The target is a response regulator from Litorimonas, possibly just one domain of it. The site is a mostly helical surface with nearby loops, and the binder is a 112-residue nanobody (VHH).

Target sequence: MSKSVLIVEDDPLIAMDMEDFFESKNYDILGPAFNVADALNLLKDNQPDCATLDYNLGKETSVPIADILYNSNVPFVFVTGRMAEIKRENDLPSAPVLTKPVHYTEILAHFD

Starting nanobody: EVQLVESGGGLVQAGGSLRLSCVASGISIDNHLLAWYRQPPGNERDWVATIFDDITFYADSVKGRFTVSRDNAKNTLYLQMNSLEPEDTATYYCWDYEEQIWGQGTLVTVSS

Folding the sequences together gives this model.
């Protein structure tokens, strides 16, 4: 059985690029989800094996998704354009944080 | 101005039940992403449950025992806690992910 990855990314071109990358590595794609609401709808009926979460999704952050994944022991990474945004978050679940621009192989390395 | 106020905490015997309320003022919670967290004595704040519209998520430690709900007409978030155990002893906080605000907390003590 192939592993599944949840992609949460609000830029549809980046999301499609990520989808293509992970498919090339034999992952099944859950999503992409472009906002928190879409990700929550996917998670109510699906549990991914891992996830990549863009931290800033416009007017909201991916922290609510991270809380759920952390408590479900699903490995995930945050991707951020600004490390300072994440460092100000006092209740952030522990996860690797990657600064944009990110190489997708770097994300994949955290899922093994 | 914008406030969340938790109530309903107290001392309860193991196996008992308790219902917490979180009343919002200064905002409408309609369509807001809301959560309950708890902070056990001497420990960090832990995620308990999240609600968005009709979608709910629970930490593994509380699944089947706790139920989060909302009454938009009363601008109130609820947490029904059944089959309480001493490990549930904590200060419980409500959180609004949209407004990024906490309530003041309400203490729940579960005696053996």
């Amino acid at each position: 059985m192939s592993k599944s990855v949840l992609i949460v990314e609000d830029d549809p071109l980046i999301a499609m690029d990520m989808e293509d990358f992970f498919e090339s590595k034999n992952y099944d794609i859950l999503g992409p989800a472009f906002n928190v609401a879409d990700a929550l709808n996917l998670l109510k009926d699906n549990q991914p094996d891992c996830a990549t979460l863009d931290y800033n999704l416009g007017k909201e952050t991916s922290v609510p998704i991270a809380d759920i994944l952390y408590n479900s022991n699903v490995p995930f990474v945050f991707v951020t354009g600004r490390m300072a945004e994440i460092k100000r978050e006092n209740d952030l679940p522990s996860a690797p944080v990657l600064t944009k621009p990110v190489h997708y192989t770097e994300i994949l390395a955290h899922f093994d | 101005e914008v406030q969340l106020v938790e109530s309903g905490g107290g001392l309860v015997q193991a196996g008992g039940s308790l219902r917490l309320s979180c009343v919002a003022s200064g905002i409408s919670i309609d369509n807001h992403l809301l959560a309950w967290y708890r902070q056990p004595p001497g420990n960090e704040r832990d995620w308990v449950a999240t609600i968005f519209d009709d979608i709910t998520f629970y930490a593994d430690s509380v699944k089947g025992r706790f139920t989060v709900s909302r009454d938009n007409a009363k601008n109130t978030l609820y947490l029904q806690m059944n089959s309480l155990e001493p490990e549930d002893t904590a200060t419980y906080y409500c959180w609004d992910y949209e407004e990024q605000i906490w309530g003041q907390g309400t203490l729940v003590t579960v005696s053996s």

All structures and binding outcomes here come from computation, not experiment. Numbering is sequential along each chain and follows no antibody scheme.

At the start, the nanobody's CDR2 covers target A37, L40, N41, L43, K44 and I68, while CDR1 and CDR3 meet at target P64. In the framework, Y37 hydrogen-bonds to target D67, W47 lies against target D67, I68 and N71, and R45 forms a salt bridge with target D91. Each candidate mutates the reference, the best nanobody so far, and is compared with it.

## Candidate 1: E99→D

E99 in CDR3 has no lasting contact with the target. Shortening it to aspartate is predicted to improve binding, and this becomes the reference. D99 also stays off the target, while binder A59 gains contact with target N71, so any benefit is probably indirect.

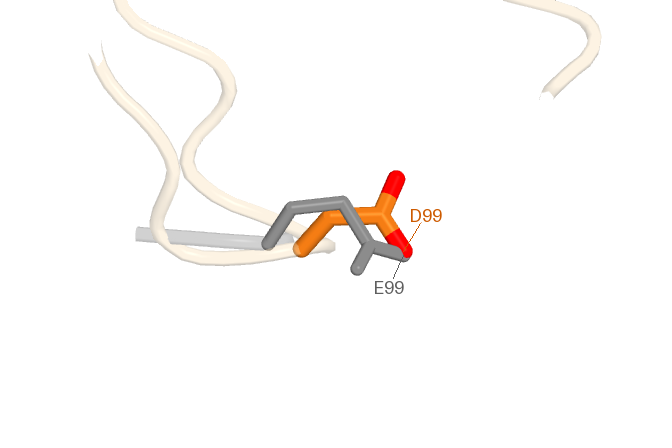
E99→D, with no target residue near enough to draw; close-ups show old side chains in gray, new ones in orange and target residues in blue. These views use one predicted model apiece and draw its polar contacts as dashes; only those that persist from model to model count as bonds in the text.

## Candidate 2: L33→M/F57→Y

In the reference, L33 of CDR1 touches target L40 and P64, and F57 of CDR2 sits among target L40, L43, K44 and I68. The candidate comes out far behind in the prediction. It cannot be placed reliably on the target, and neither mutation can be singled out.

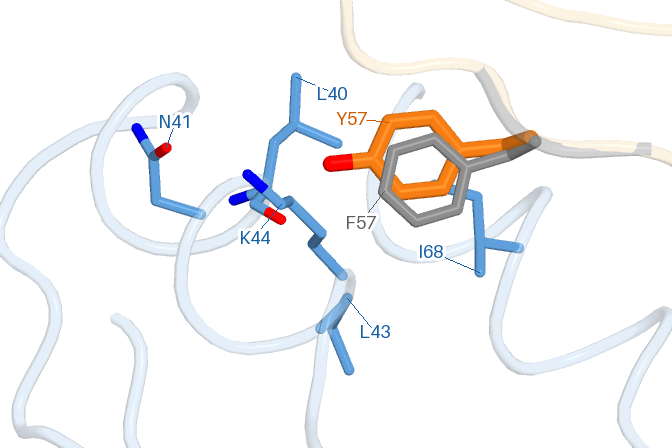
F57→Y overlaid on the reference pose, with target L40, N41, L43, K44 and I68.

## Candidate 3: I55→M/F57→Y

The same tyrosine is paired with methionine in place of CDR2's I55, which rests against target N41 and K44. Binding is predicted to diminish sharply. Again no dependable complex emerges, which casts suspicion on the shared tyrosine without isolating it.

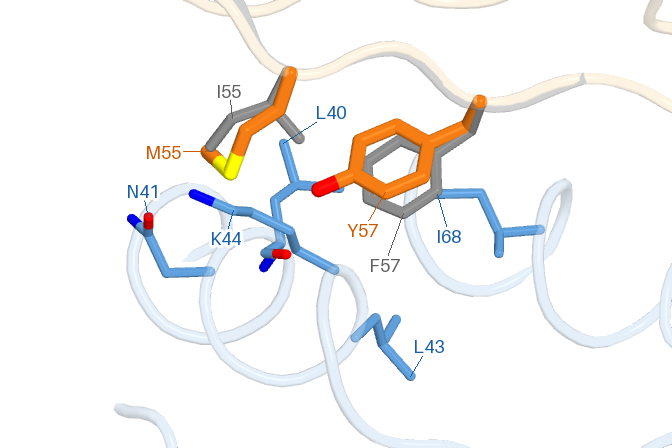
I55→M/F57→Y overlaid on the reference pose, with target L40, N41, L43, K44 and I68.

## Candidate 4: F57→L

Leucine replaces the ring that lies among target L40, L43, K44 and I68. This is predicted to be strongly deleterious, leaving the binding mode uncertain. Hydrophobicity alone seems insufficient: the patch may need the broad, flat face of phenylalanine.

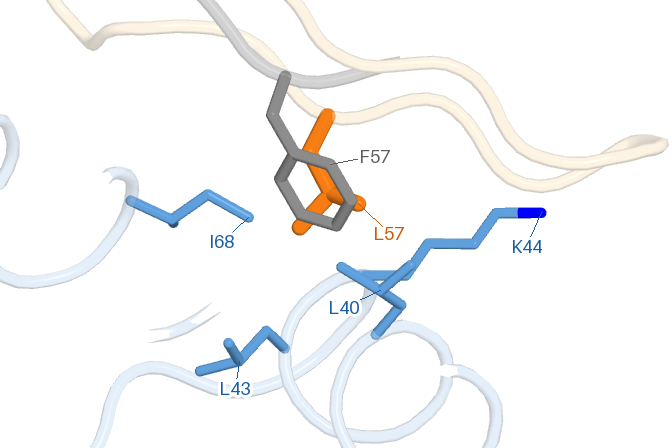
F57→L beside target L40, L43, K44 and I68.

## Candidate 5: F52→R/F57→E

Two CDR2 rings become charged: F52, which touches target A37 and L40, and F57 on the adjoining patch. The pair is predicted to impair binding severely. No trustworthy pose results, plausibly because burying charges against nonpolar side chains is costly.

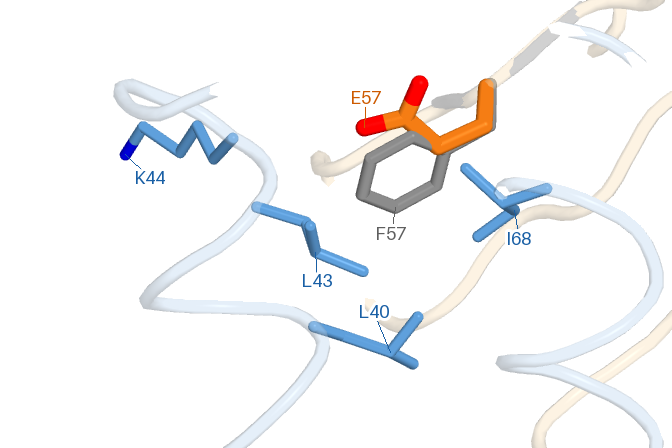
F57→E overlaid on the reference pose, with target L40, L43, K44 and I68.

## Candidate 6: I55→L/Q100→R

Binder I55 contacts target N41 and K44, whereas Q100 in CDR3 has no regular partner. The candidate comes out ahead in the prediction, and both mutations are carried forward. L55 keeps those contacts and adds target L40, which binder L33 no longer reaches. R100 grazes target T61 and E89. Leucine's different branching may fit better, and a positive charge may suit E89, but the two effects cannot be separated.

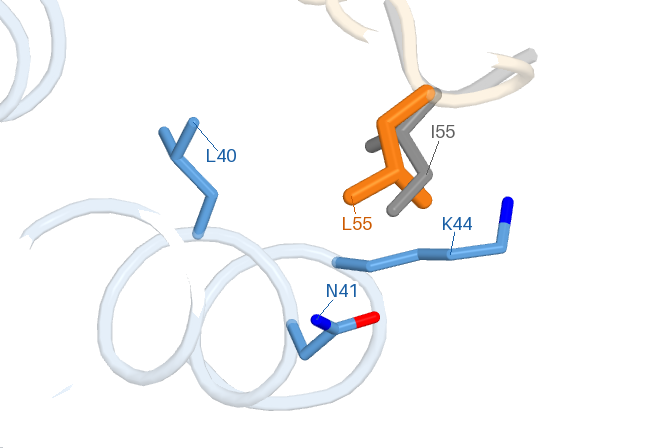
I55→L beside target L40, N41 and K44.

## Candidate 7: Y97→H

Y97 in CDR3 leans on target P64 and hydrogen-bonds to target D67. Histidine is predicted to diminish binding greatly. There is no reliable pose to inspect, but a smaller, more polar ring may cover the proline poorly.

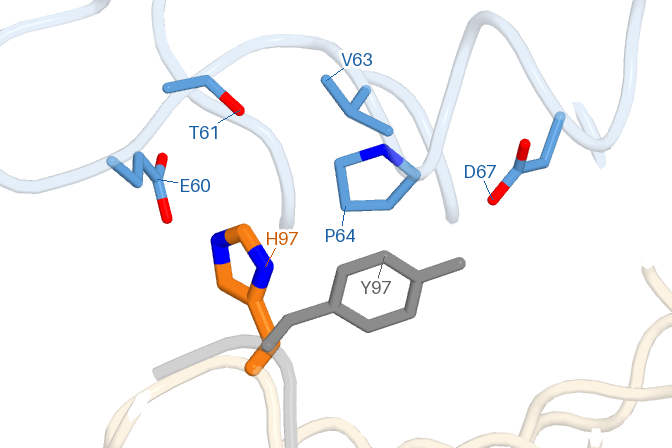
Y97→H overlaid on the reference pose, with target E60, T61, V63, P64 and D67.

## Candidate 8: Y97→W/R100→S

This enlarges the ring beside target P64 and D67 and removes the arginine near target T61 and E89. In the prediction it falls far behind. W97 touches target V63 and P64 without the hydrogen bond, and S100 finds no stable partner. The bulkier ring, the lost charge or both could be responsible.

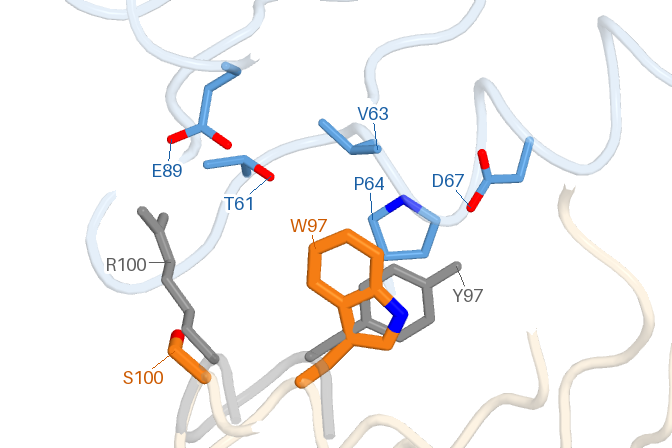
Y97→W/R100→S with target T61, V63, P64, D67 and E89.

## Candidate 9: Y97→F

Phenylalanine keeps the ring that meets target P64 but lacks the hydroxyl that bonds to target D67. The mutation is predicted to be about neutral, so the reference keeps Y97. F97 contacts target V63 and P64, binder Y37 settles against target D67, and binder E44 nears the like-charged target D91. The ring appears to matter more than its hydrogen bond.

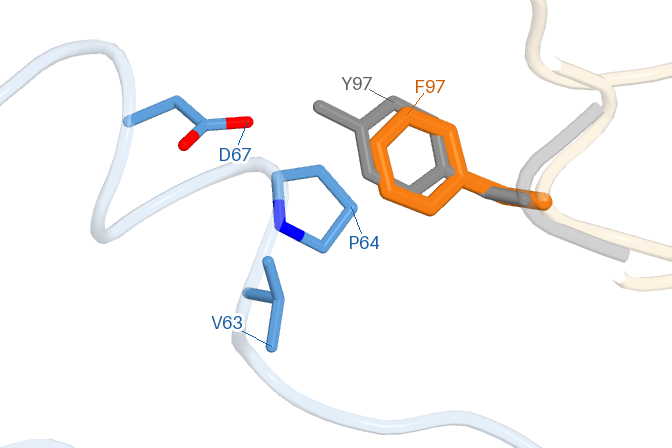
Y97→F beside target V63, P64 and D67.

## Candidate 10: L33→Y/Y97→W

Binder L33 and Y97 both touch target P64, and both grow larger here. The prediction is a large impairment of binding, with no well-defined complex. Two bigger rings may crowd the space around the proline.

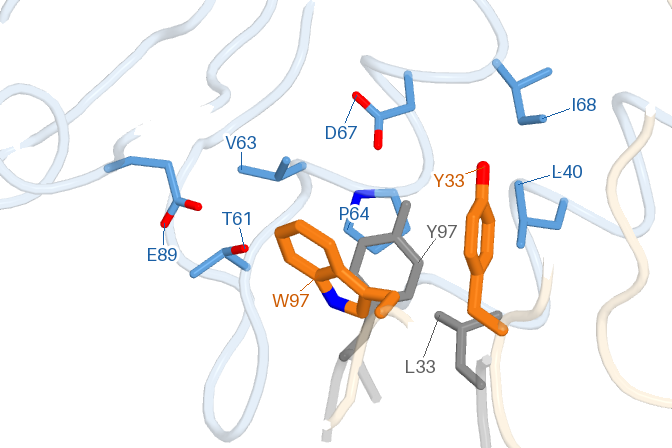
L33→Y/Y97→W with target residues including L40, V63, P64 and D67.

## Candidate 11: F52→A/F57→L

Both CDR2 rings shrink, F52 over target A37 and L40, and F57 over target L40, L43, K44 and I68. Together the mutations are predicted to be highly deleterious. A52 only brushes L40, L57 misses K44, and binder R45 loses its salt bridge to target D91. Thinner coverage of the hydrophobic patch is a likely cause.

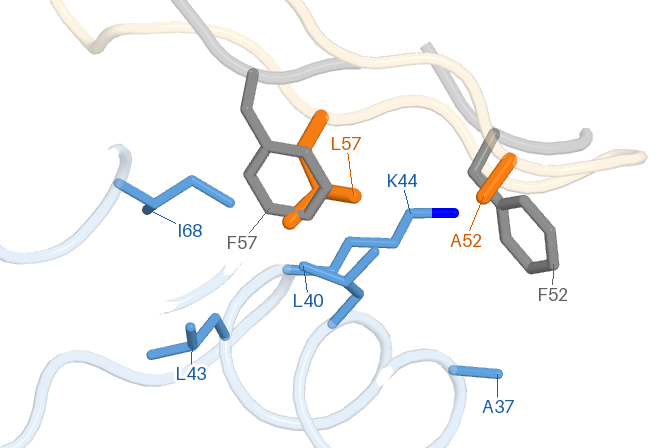
F52→A/F57→L with target A37, L40, L43, K44 and I68.

## Candidate 12: L55→Y/F57→Y

Tyrosines replace L55, which touches target L40, N41 and K44, and F57, which shares L40 and K44. Predicted binding drops steeply. With no credible docking arrangement, the part played by Y55 remains unknown.

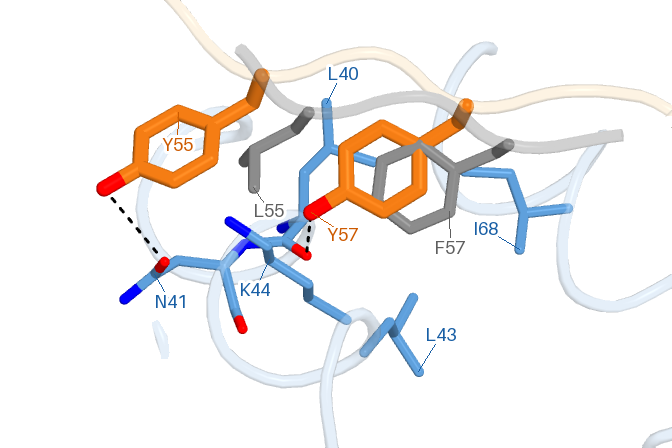
L55→Y/F57→Y with target L40, N41, L43, K44 and I68.

## Candidate 13: L33→M/F57→H

Methionine replaces the leucine on target P64, and histidine replaces the ring among target L40, L43, K44 and I68. This candidate trails far behind in the prediction and has no settled pose. Histidine may be too polar for the patch, although M33 could contribute.

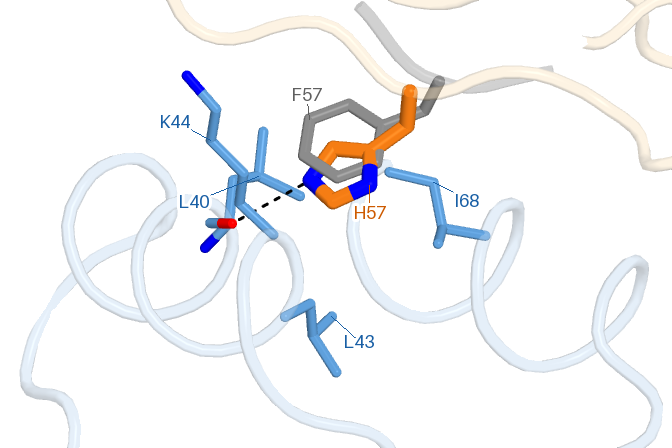
F57→H beside target L40, L43, K44 and I68.

## Candidate 14: A59→P

A59, at the end of CDR2, touches target N71. Proline is predicted to impair binding heavily. P59 still touches N71, so the contacts offer no explanation; its rigid backbone and missing amide hydrogen might disturb the local fold.

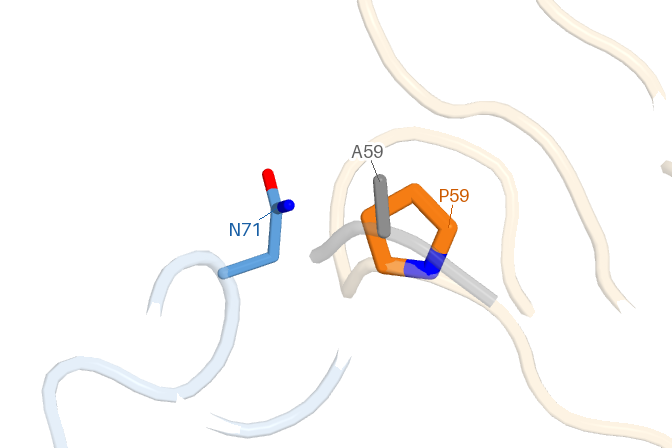
A59→P beside target N71.

## Candidate 15: L33→I/F57→Y

L33, on target P64, becomes β-branched, while F57, on the patch around target L40, gains a hydroxyl. The pair comes out behind in the prediction. I33 keeps P64 and adds target V36, and binder Y97 picks up target V63. Y57 contacts target L40 and I68 and hydrogen-bonds to the L40 backbone, but gives up L43 and K44, apparently a poor trade.

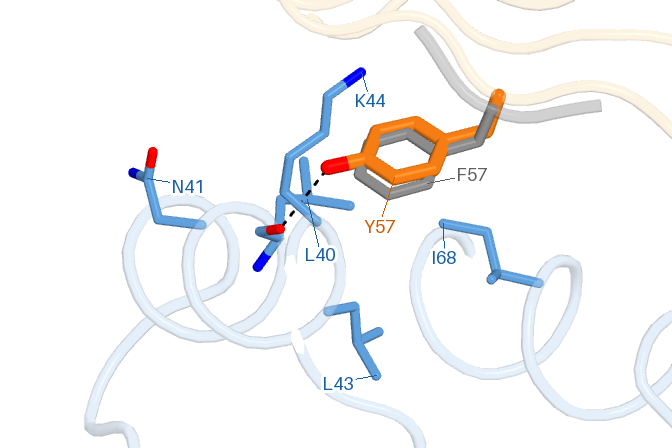
F57→Y beside target L40, N41, L43, K44 and I68.

## Candidate 16: F57→Y

Here the only change is a hydroxyl on the ring that contacts target L40, L43, K44 and I68. It is predicted to diminish binding sharply. Y57 bonds to the L40 backbone and retains the other contacts except K44, while binder Y97 again reaches target V63. Accommodating the hydroxyl probably shifts the ring. The smaller loss in candidate 15 suggests that I33 partly compensates.

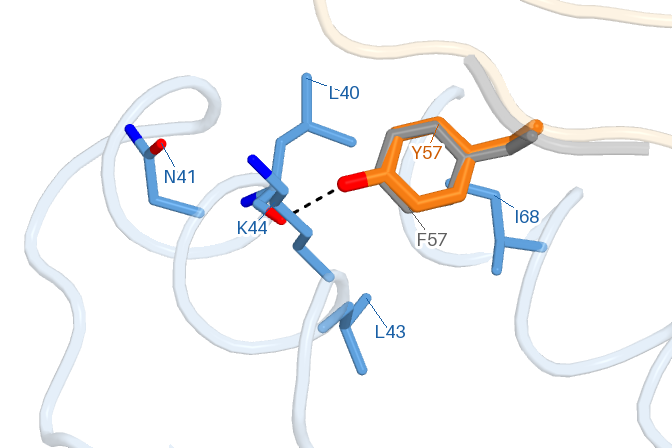
F57→Y with target L40, N41, L43, K44 and I68.

## Candidate 17: D30→E

D30 in CDR1 makes no persistent target contact. Lengthening it leaves predicted binding essentially unchanged, and the reference keeps D30. E30 has the same charge and likewise no partner, which may explain the indifference.

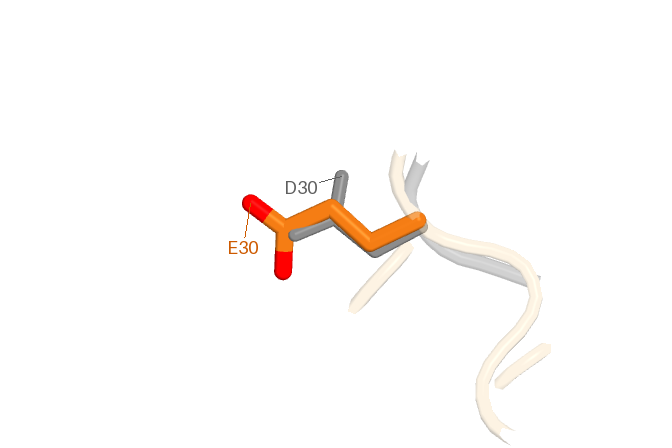
D30→E, with no target residue close enough to draw.

## Candidate 18: D53→E/E98→T

Neither D53 in CDR2 nor E98 in CDR3 consistently touches the target in the reference. The pair is predicted to boost binding and becomes the new reference. The new residues also stay clear, so direct contacts do not explain the gain. E98 lies near target E60 in the starting design, making reduced repulsion one possibility, but neither mutation is tested alone.

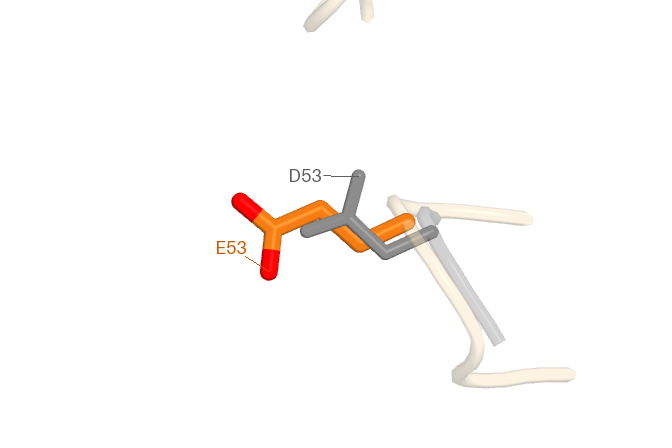
D53→E, with no target residue close enough to draw.

## Candidate 19: F52→L/Y97→F

F52 lies on target A37 and L40, while Y97 now touches target V63 and P64 and bonds to D67. The combination is predicted to be deleterious and is not kept. Both new residues retain the nonpolar contacts, position 97 loses its hydrogen bond, and binder Y37 again presses against target D67. Since Y97→F is about neutral in an earlier reference, the smaller L52 is the likelier cause.

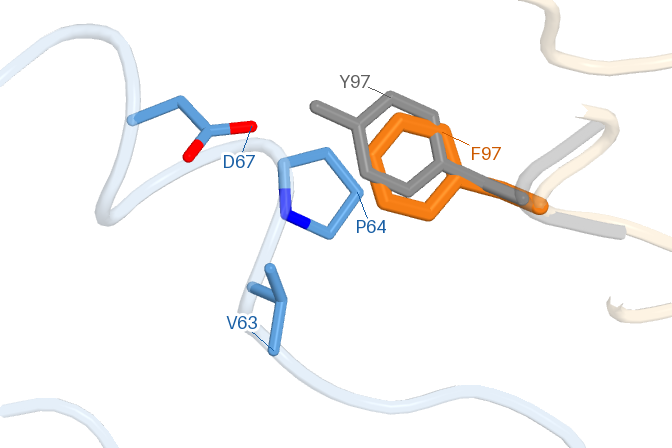
Y97→F with target V63, P64 and D67.

## The resulting design

The best design overall is candidate 18, which carries D53→E/I55→L/E98→T/E99→D/Q100→R and comes out far ahead of the start in the prediction.

Final nanobody: EVQLVESGGGLVQAGGSLRLSCVASGISIDNHLLAWYRQPPGNERDWVATIFEDLTFYADSVKGRFTVSRDNAKNTLYLQMNSLEPEDTATYYCWDYTDRIWGQGTLVTVSS

Its interface is modelled with confidence. Binder R100 now forms a salt bridge with target E89, and binder D60 makes a backbone hydrogen bond to target N71. The starting bridge between binder R45 and target D91 is absent.

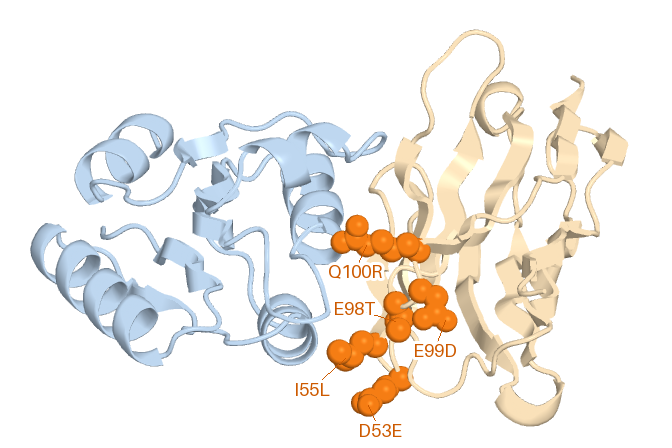
The final complex, with the target in pale blue, the binder in pale orange and side chains that differ from the start as orange spheres.

## What this target wants

The predictions favor nonpolar CDR2 side chains around target L40: phenylalanine at binder position 57, probably phenylalanine at 52, and leucine at 55, whose gain is shared with R100. Over target P64 they favor an aliphatic residue such as leucine at 33 and tyrosine or phenylalanine at 97. Framework Y37 and W47 engage the region around target D67 in the models, though neither is varied.

The predicted gains keep this aromatic core and mostly adjust its surroundings, ending with a less acidic CDR3 and an arginine facing target E89. The predictions argue against smaller, polar or charged replacements at 57, even tyrosine, and against histidine at 97 and proline at 59. Shrinking or charging 52 and placing large rings at 33 or tryptophan at 97 also look unfavorable, though that evidence comes only from paired mutations.